# Nanobody mutations against a Fusarium stress-response A/B barrel protein

The target is a stress-response A/B barrel domain-containing protein from Fusarium.

Target sequence: MANRIHRITMFKMPSKDDQAVLLEQYNKLSANQQKDGKPYILSMVVGAADEDARSQGYHFVSKTEFASMEDMKYYDDECKAHNDLKTAVKTLGVQGVLTIYFKPQAIGGVDNA

Starting nanobody, numbered sequentially: QVQLVESGGGSVQAGGSLRLSCAASGNIPSVPVVGWFRQGPGKEREGVASIFTEVGAKYYTDSVKGRFTISQDNAKNTIYLQMNSLKPEDTAMYFCAGQRFAWSTYFPESDVDYWGRGTQVTVSS

In silico complex, binder last:
Amino acid sequence: MANRIHRITMFKMPSKDDQAVLLEQYNKLSANQQKDGKPYILSMVVGAADEDARSQGYHFVSKTEFASMEDMKYYDDECKAHNDLKTAVKTLGVQGVLTIYFKPQAIGGVDNA
Amino acid sequence: QVQLVESGGGSVQAGGSLRLSCAASGNIPSVPVVGWFRQGPGKEREGVASIFTEVGAKYYTDSVKGRFTISQDNAKNTIYLQMNSLKPEDTAMYFCAGQRFAWSTYFPESDVDYWGRGTQVTVSS
């Protein structure tokens, strides 16, 4: 858990219809993701952003967790389920994508105490 | 609509250098990742180098690190690949490629939206 790679991907995607399509694609990704026949994405949380001026035009976010940099590289380069999502995104009105990943340096909250 | 045209290919002896150019007929800043693929005889096409056009961050596959340099010239709407210390194994058709989204640091072929027609590089021993 503490050694996981955490990844956030955010989308500038003003069309709510497109956001609903993207959400369904993430549901398919969650169901179909596999490495050597086994699920490998340790956590996936996805949603449309609530309206807020501080969002700076980002409308949709996914947060994923991986056991290693190798698994995240597989997700980016080889995972069929993720490649299917990328293909679907090409048909949507996406104006930008931002990705950040990190290893936790501090962990907190009442659920993690 | 982005169109990519490569130039600068040719034949060179091992240890030599070549500089490839990729001219874009669209607005390169609107293509977040641009770079180069190559396909050698009987091999699958592979990513070689890429540049994140807005910030200038660069990626290289391991086999070319320290020998190849990717760069951009926004005034000329052009991406370059300087290839030094060329080896026979670098012999390939080289393709300029652009991606609408920066999904991966490693420039996988599945993320490419725009392809050039390619330019041949031949490195003789």
């Amino acid at each position: 858990m503490a050694n996981r790679i955490h990844r956030i991907t955010m989308f500038k995607m003003p069309s709510k219809d497109d956001q609903a399509v993207l959400l369904e694609q993430y549901n398919k990704l969650s169901a179909n993701q596999q490495k050597d026949g086994k699920p490998y994405i340790l956590s996936m949380v996805v949603g449309a952003a609530d309206e807020d001026a501080r969002s700076q035009g980002y409308h949709f976010v996914s947060k994923t967790e991986f056991a290693s940099m190798e698994d995240m590289k597989y997700y980016d380069d080889e995972c069929k389920a993720h490649n299917d999502l990328k293909t679907a995104v090409k048909t949507l009105g996406v104006q930008g994508v931002l990705t950040i990943y990190f290893k936790p340096q501090a962990i907190g909250g009442v659920d993690n105490a | 609509q982005v169109q990519l045209v490569e130039s600068g290919g040719g034949s060179v002896q091992a240890g030599g250098s070549l500089r490839l150019s990729c001219a874009a007929s669209g607005n390169i800043p609107s293509v977040p990742v641009v770079g180069w693929f190559r396909q050698g005889p009987g091999k699958e096409r592979e990513g070689v180098a890429s540049i994140f056009t807005e910030v200038g961050a660069k990626y290289y596959t391991d086999s070319v690190k320290g020998r190849f340099t990717i760069s951009q010239d926004n005034a000329k709407n052009t991406i370059y690949l300087q290839m030094n210390s060329l080896k026979p194994e670098d012999t390939a058709m080289y393709f300029c490629a652009g991606q609408r989204f920066a999904w991966s640091t490693y420039f996988p072929e599945s993320d490419v939206d725009y392809w050039g027609r390619g330019t041949q590089v031949t490195v003789s021993s």

Every structure and binding outcome here comes from computation, not from experiment.

## S30I+F52N+T105D

Problem: The starting nanobody is the first template, meaning the best design so far. What does S30I+F52N+T105D, one mutation per CDR, do to it?

Solution: Predicted affinity is lower. None of the original residues touches the target steadily and the variant has no reliable pose, so contacts cannot explain the drop.

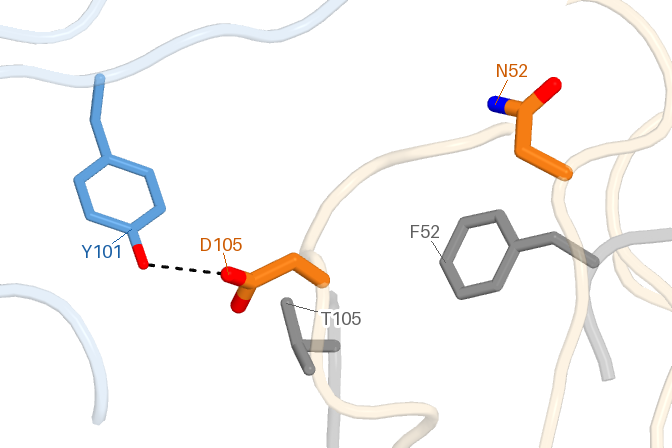
T105D and F52N near target Y101, with old side chains gray, new ones orange and target residues blue. Here and below, any dashes link polar atoms that lie close in one sampled model; only those that persist from model to model count as bonds in the text.

## W103G+D111V

Problem: How does W103G+D111V in CDR3 fare?

Solution: By the model, it is less likely to bind. In the template, W103 rests against target F11, K86 and V89, while D111 forms a salt bridge with target K86. The variant cannot be placed confidently, plausibly because glycine removes the ring and valine the charge.

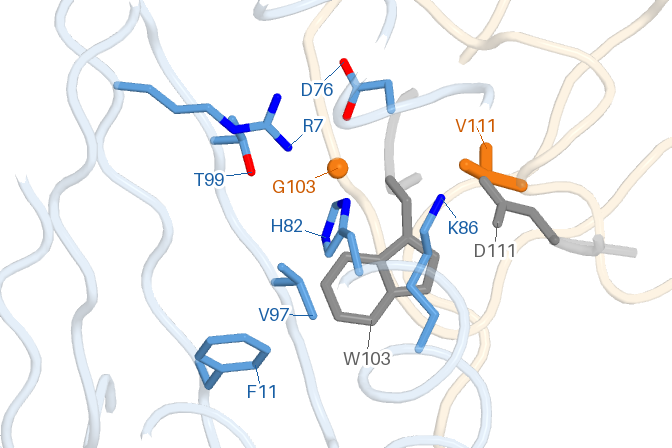
W103G and D111V, with target residues including F11, K86 and V97.

## F101W+W103Y

Problem: What happens with the CDR3 aromatic swaps F101W+W103Y?

Solution: The model gives lower affinity and no dependable pose. Template F101 lies against target V89, V94 and V97. Enlarging this ring while shrinking its neighbor at 103 may spoil the fit to the hydrophobic patch, though either mutation could be responsible.

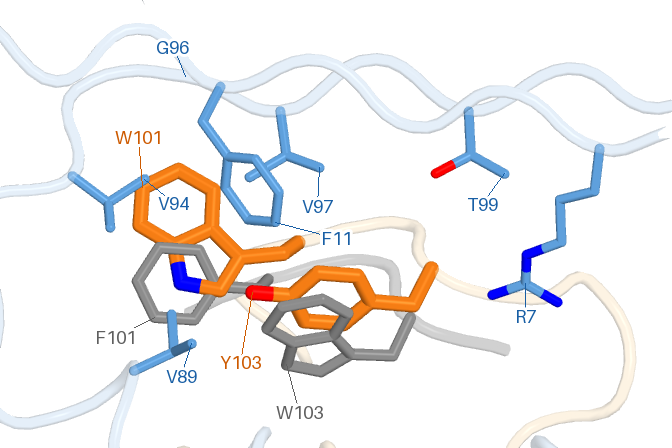
W103Y and F101W, with target residues including F11, V89, V94 and V97.

## V55T+P108L+S110H

Problem: What follows from V55T+P108L+S110H, spanning CDR2 and CDR3?

Solution: Predicted affinity is higher, and this variant becomes the template. S110 only grazed target N83 and K90. H110 packs against target N83 and K86, hydrogen bonds to T87 and the N83 backbone, and bonds through its own backbone to K90. Histidine's polar ring suits this helix face and probably helps, although it is not tested alone.

L108 meets target D77 as proline did, and position 55 stays out of contact. Nanobody D111 loses its packing on target K86 but keeps the salt bridge.

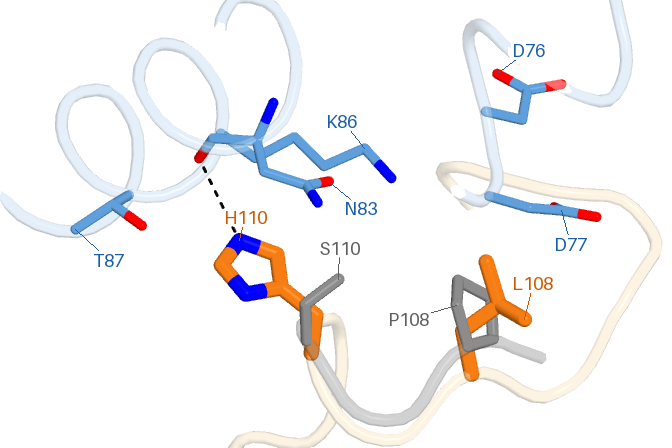
S110H and P108L beside target D76, D77, N83, K86 and T87.

## V34M+F52L

Problem: What is the effect of V34M+F52L in CDR1 and CDR2?

Solution: Predicted affinity is about the same, so the template stays. Both positions remain hydrophobic, and neither engages the target steadily before or after.

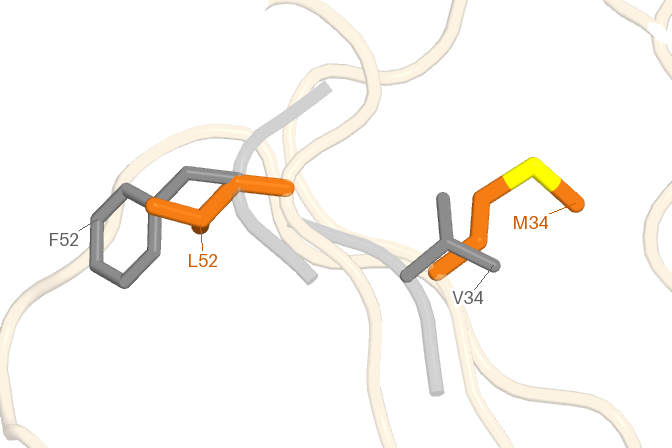
V34M and F52L, with no target residue close enough to draw.

## S30I+T105E

Problem: How does S30I+T105E, in CDR1 and CDR3, compare with the template?

Solution: The model finds it about as likely to bind, and it is not kept. T105 had no steady partner, whereas E105 forms a salt bridge with target K73. Nanobody D111 also regains its packing on target K86, and position 30 stays out of contact. Added contacts evidently do not guarantee a gain.

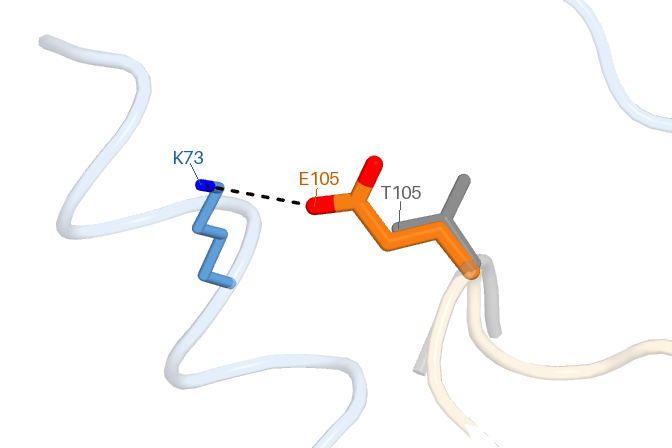
T105E beside target K73.

## F101W+S104G

Problem: What does F101W+S104G do in CDR3?

Solution: It lowers predicted affinity and leaves the pose uncertain. Template F101 now sits on target V94, G96 and V97, and S104 hydrogen bonds to target D77. Glycine lacks that hydroxyl and may loosen the loop, while tryptophan may be too bulky.

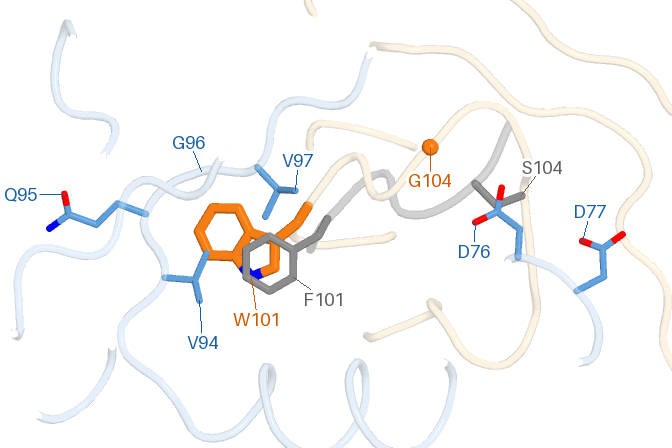
F101W and S104G, with target residues including D77, V94, G96 and V97.

## F52L+H110K

Problem: How does F52L+H110K, in CDR2 and CDR3, turn out?

Solution: This variant is less likely to bind, by the model. K110 trades histidine's contacts with target N83, K86, T87 and K90 for a hydrogen bond to the target D77 backbone. F52L makes no steady contact and appeared earlier in a neutral variant, so losing histidine is the likelier cause.

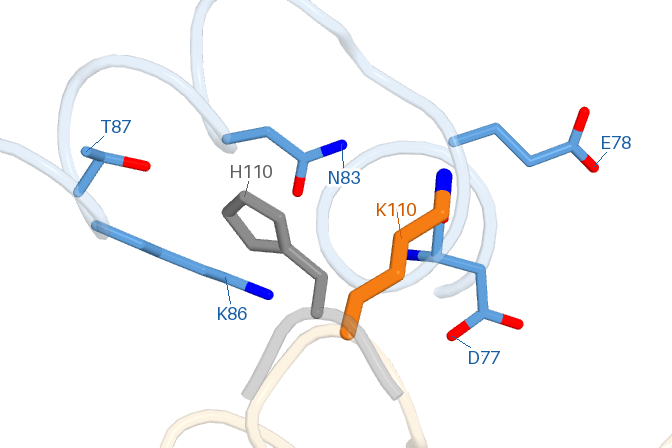
H110K among target D77, E78, N83, K86 and T87.

## Y106V+D111I

Problem: What comes of Y106V+D111I in CDR3?

Solution: Modelled affinity falls, and no trustworthy pose emerges. Template Y106 leans on target K73 and D77, and D111 pairs with target K86. Branched hydrocarbons offer these charged residues no polar partner, which may explain the decline.

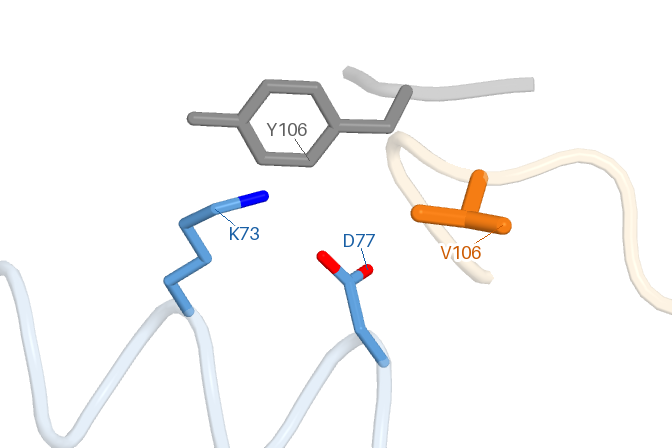
Y106V beside target K73 and D77.

## W103N+L108K

Problem: How does the model judge the CDR3 variant W103N+L108K?

Solution: It is far less likely to bind and cannot be positioned reliably. Small, polar asparagine is a poor substitute for tryptophan against target F11, K86 and V89. Lysine might seem suited to target D77, which L108 touches, but its own effect cannot be separated.

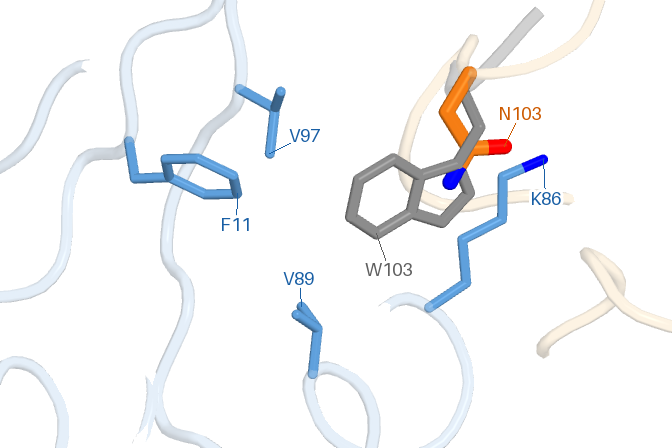
W103N with target F11, K86, V89 and V97.

## F101Y+D111L+D113N

Problem: What results from F101Y+D111L+D113N, all in CDR3?

Solution: Predicted affinity is far lower, with no credible pose. Template D111 and D113 form salt bridges with target K86 and K90, and both charges disappear. That may matter more than adding a hydroxyl to the ring facing target V94, G96 and V97.

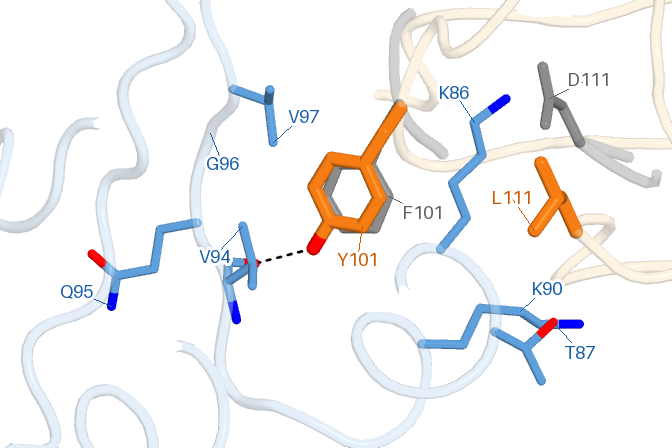
F101Y and D111L, with target residues including K86, K90, V94 and V97.

## T53I+Y106K

Problem: What does T53I+Y106K, in CDR2 and CDR3, change?

Solution: Predicted affinity is far higher, making this the new template. Y106 packed against target K73 and D77, whereas K106 forms a salt bridge with D77. Matching that negative charge is the likely benefit. Position 53 has no steady contact either way, though an indirect contribution remains possible.

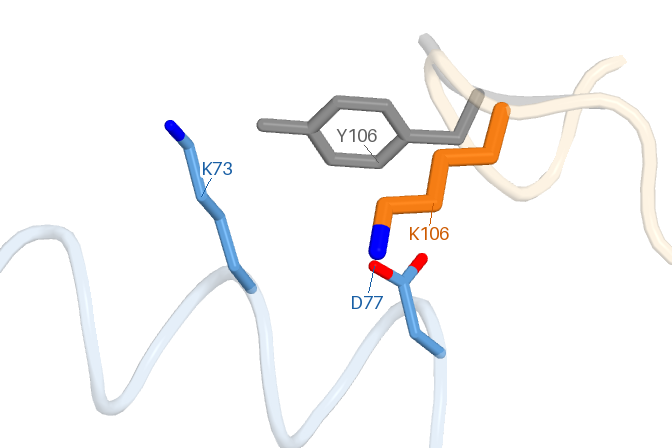
Y106K beside target K73 and D77.

## P29S+A57S

Problem: How does P29S+A57S in CDR1 and CDR2 perform?

Solution: The modelled chance of binding is essentially unchanged, and the template stands. Like the residues they replace, neither serine holds a contact with the target.

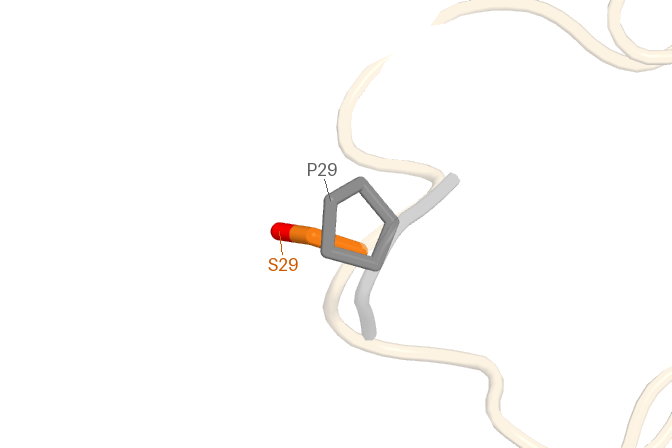
P29S, with no target residue near enough to show.

## P32A+T105E

Problem: What is the outcome of P32A+T105E in CDR1 and CDR3?

Solution: By the model it is more likely to bind, and it becomes the template. E105 again adds a salt bridge to target K73, while position 32 stays off the interface. T105E brought no gain alongside S30I, so the difference may lie in the accompanying mutation or in nanobody K106, now next door.

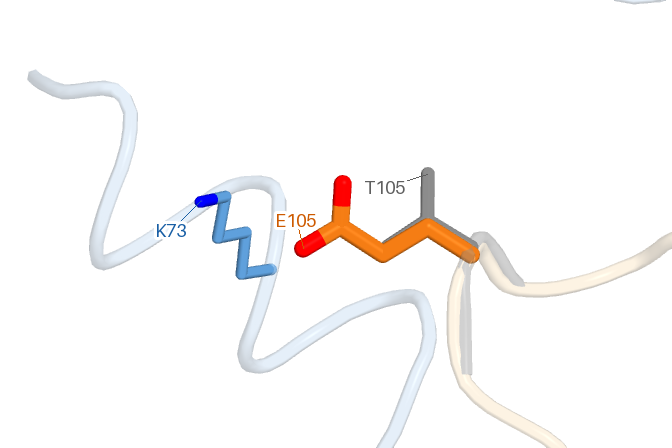
T105E next to target K73.

## F101M+S104I+D113S

Problem: How does F101M+S104I+D113S in CDR3 compare?

Solution: Computed affinity drops sharply, and the pose is unresolved. Methionine removes the flat ring from target V94, G96 and V97. Isoleucine cannot copy the hydrogen bond to target D77 made by S104, which also touches target D76. D113 only brushes target K90 in this template, so the other two mutations are stronger suspects.

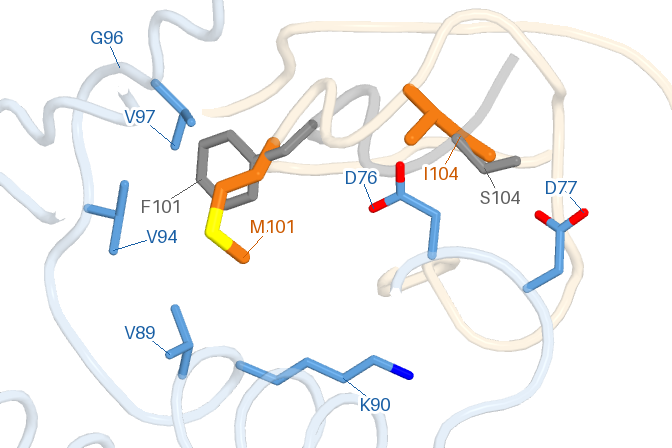
F101M and S104I, with target residues including D76, D77, V94 and V97.

## E105Y+H110W

Problem: What happens with E105Y+H110W in CDR3?

Solution: The model rates it far less likely to bind. Y105 packs on target K73 but forfeits the salt bridge. W110 lies against target D77, E78 and N83 and keeps the backbone bond to K90, yet loses histidine's hydrogen bonds to N83 and T87. Bulk seems a poor replacement for these polar interactions.

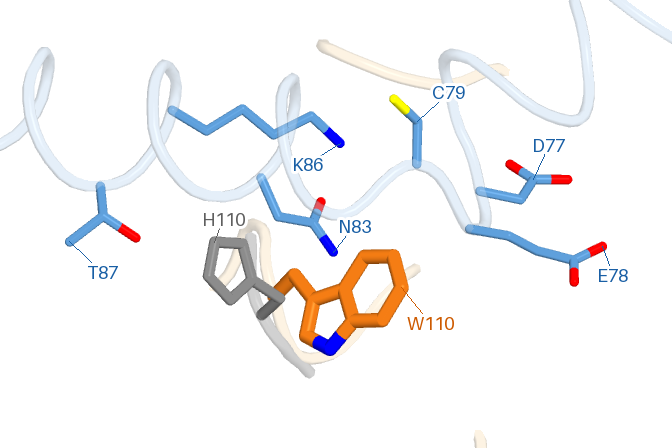
H110W among target residues including D77, E78, N83 and T87.

## H110Q+D113E

Problem: What does H110Q+D113E do in CDR3?

Solution: Predicted affinity is lower. Q110 still touches target N83 and bonds to K90, but its side chain now hydrogen bonds to the D77 backbone instead of N83 and T87, so polarity alone seems insufficient. E113 packs on target K90, which D113 only skimmed, without forming a salt bridge. Nanobody R100 shifts its hydrogen bond from the backbone of target V94 to that of K90.

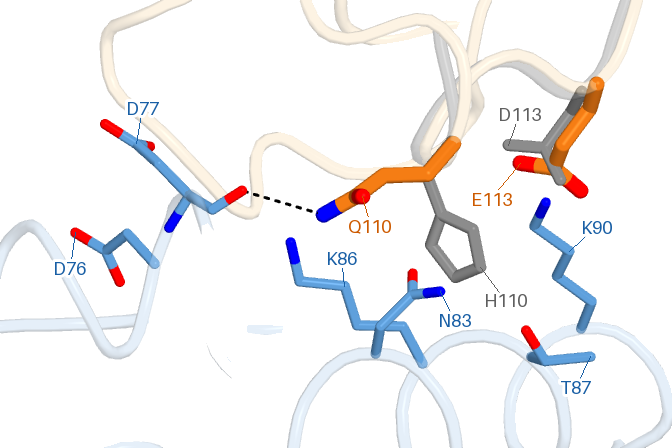
H110Q and D113E, with target residues including D77, N83, T87 and K90.

## F101Y+K106S+H110S

Problem: How does F101Y+K106S+H110S in CDR3 fare?

Solution: It is less likely to bind, by the model. Y101 fits against target V89, V94 and V97 and hydrogen bonds to the V94 backbone, so tyrosine can be accommodated. The serines are the likelier cause: S106 hardly reaches target D77, and S110 retains only a faint contact with target K90.

Nanobody D113 regains its salt bridge to target K90, but R100 and V112 lose their hydrogen bonds to target V94 and K90, respectively.

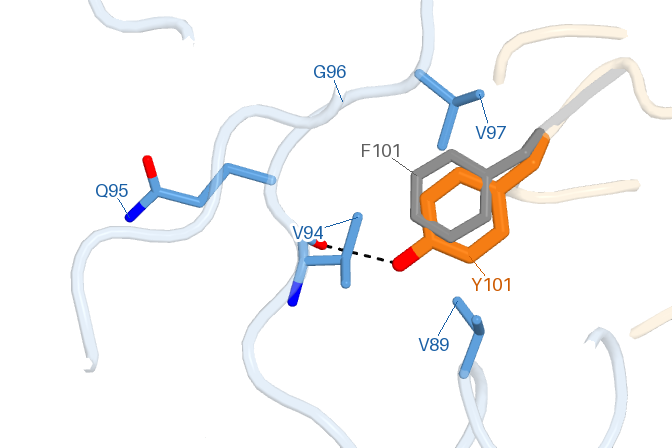
F101Y with target V89, V94, Q95, G96 and V97.

## The resulting design

The best design overall carries P32A+T53I+V55T+T105E+Y106K+P108L+S110H. Its predicted affinity is far higher than the starting nanobody's, and its interface is modelled with confidence.

Final sequence: QVQLVESGGGSVQAGGSLRLSCAASGNIPSVAVVGWFRQGPGKEREGVASIFIETGAKYYTDSVKGRFTISQDNAKNTIYLQMNSLKPEDTAMYFCAGQRFAWSEKFLEHDVDYWGRGTQVTVSS

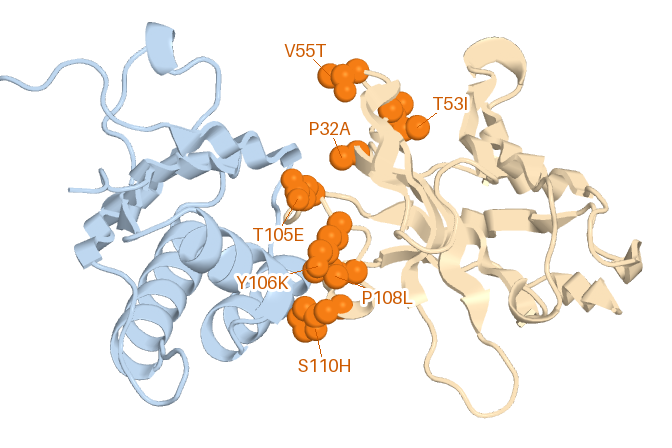
The whole final complex, with the target pale blue, the nanobody pale orange and the changed side chains as orange spheres.

## What the predictions favor

CDR3 carries the interface, and the predictions favor two aromatic anchors within it. F101 covers the target's V94, G96 and V97, while W103 covers its F11, V89 and the side chain of K86.

Along the target's helices, the model prefers complementary charges: glutamate at nanobody position 105 for target K73, lysine at 106 for D77, and aspartate at 111 for K86. It also favors a small hydrogen-bond donor at 104 for target D77, and histidine at 110 for target N83, K86 and T87. Nanobody R100 and V112 add hydrogen bonds involving backbone atoms, and L108 packs on target D77.

The predictions argue against shrinking W103, making 104 or 111 nonpolar, and replacing H110 with lysine, tryptophan, glutamine or serine. No variant that alters F101 improves on its template, while the CDR1 and CDR2 mutations create no steady contacts. Because mutations always come in groups, these single-position preferences remain inferences.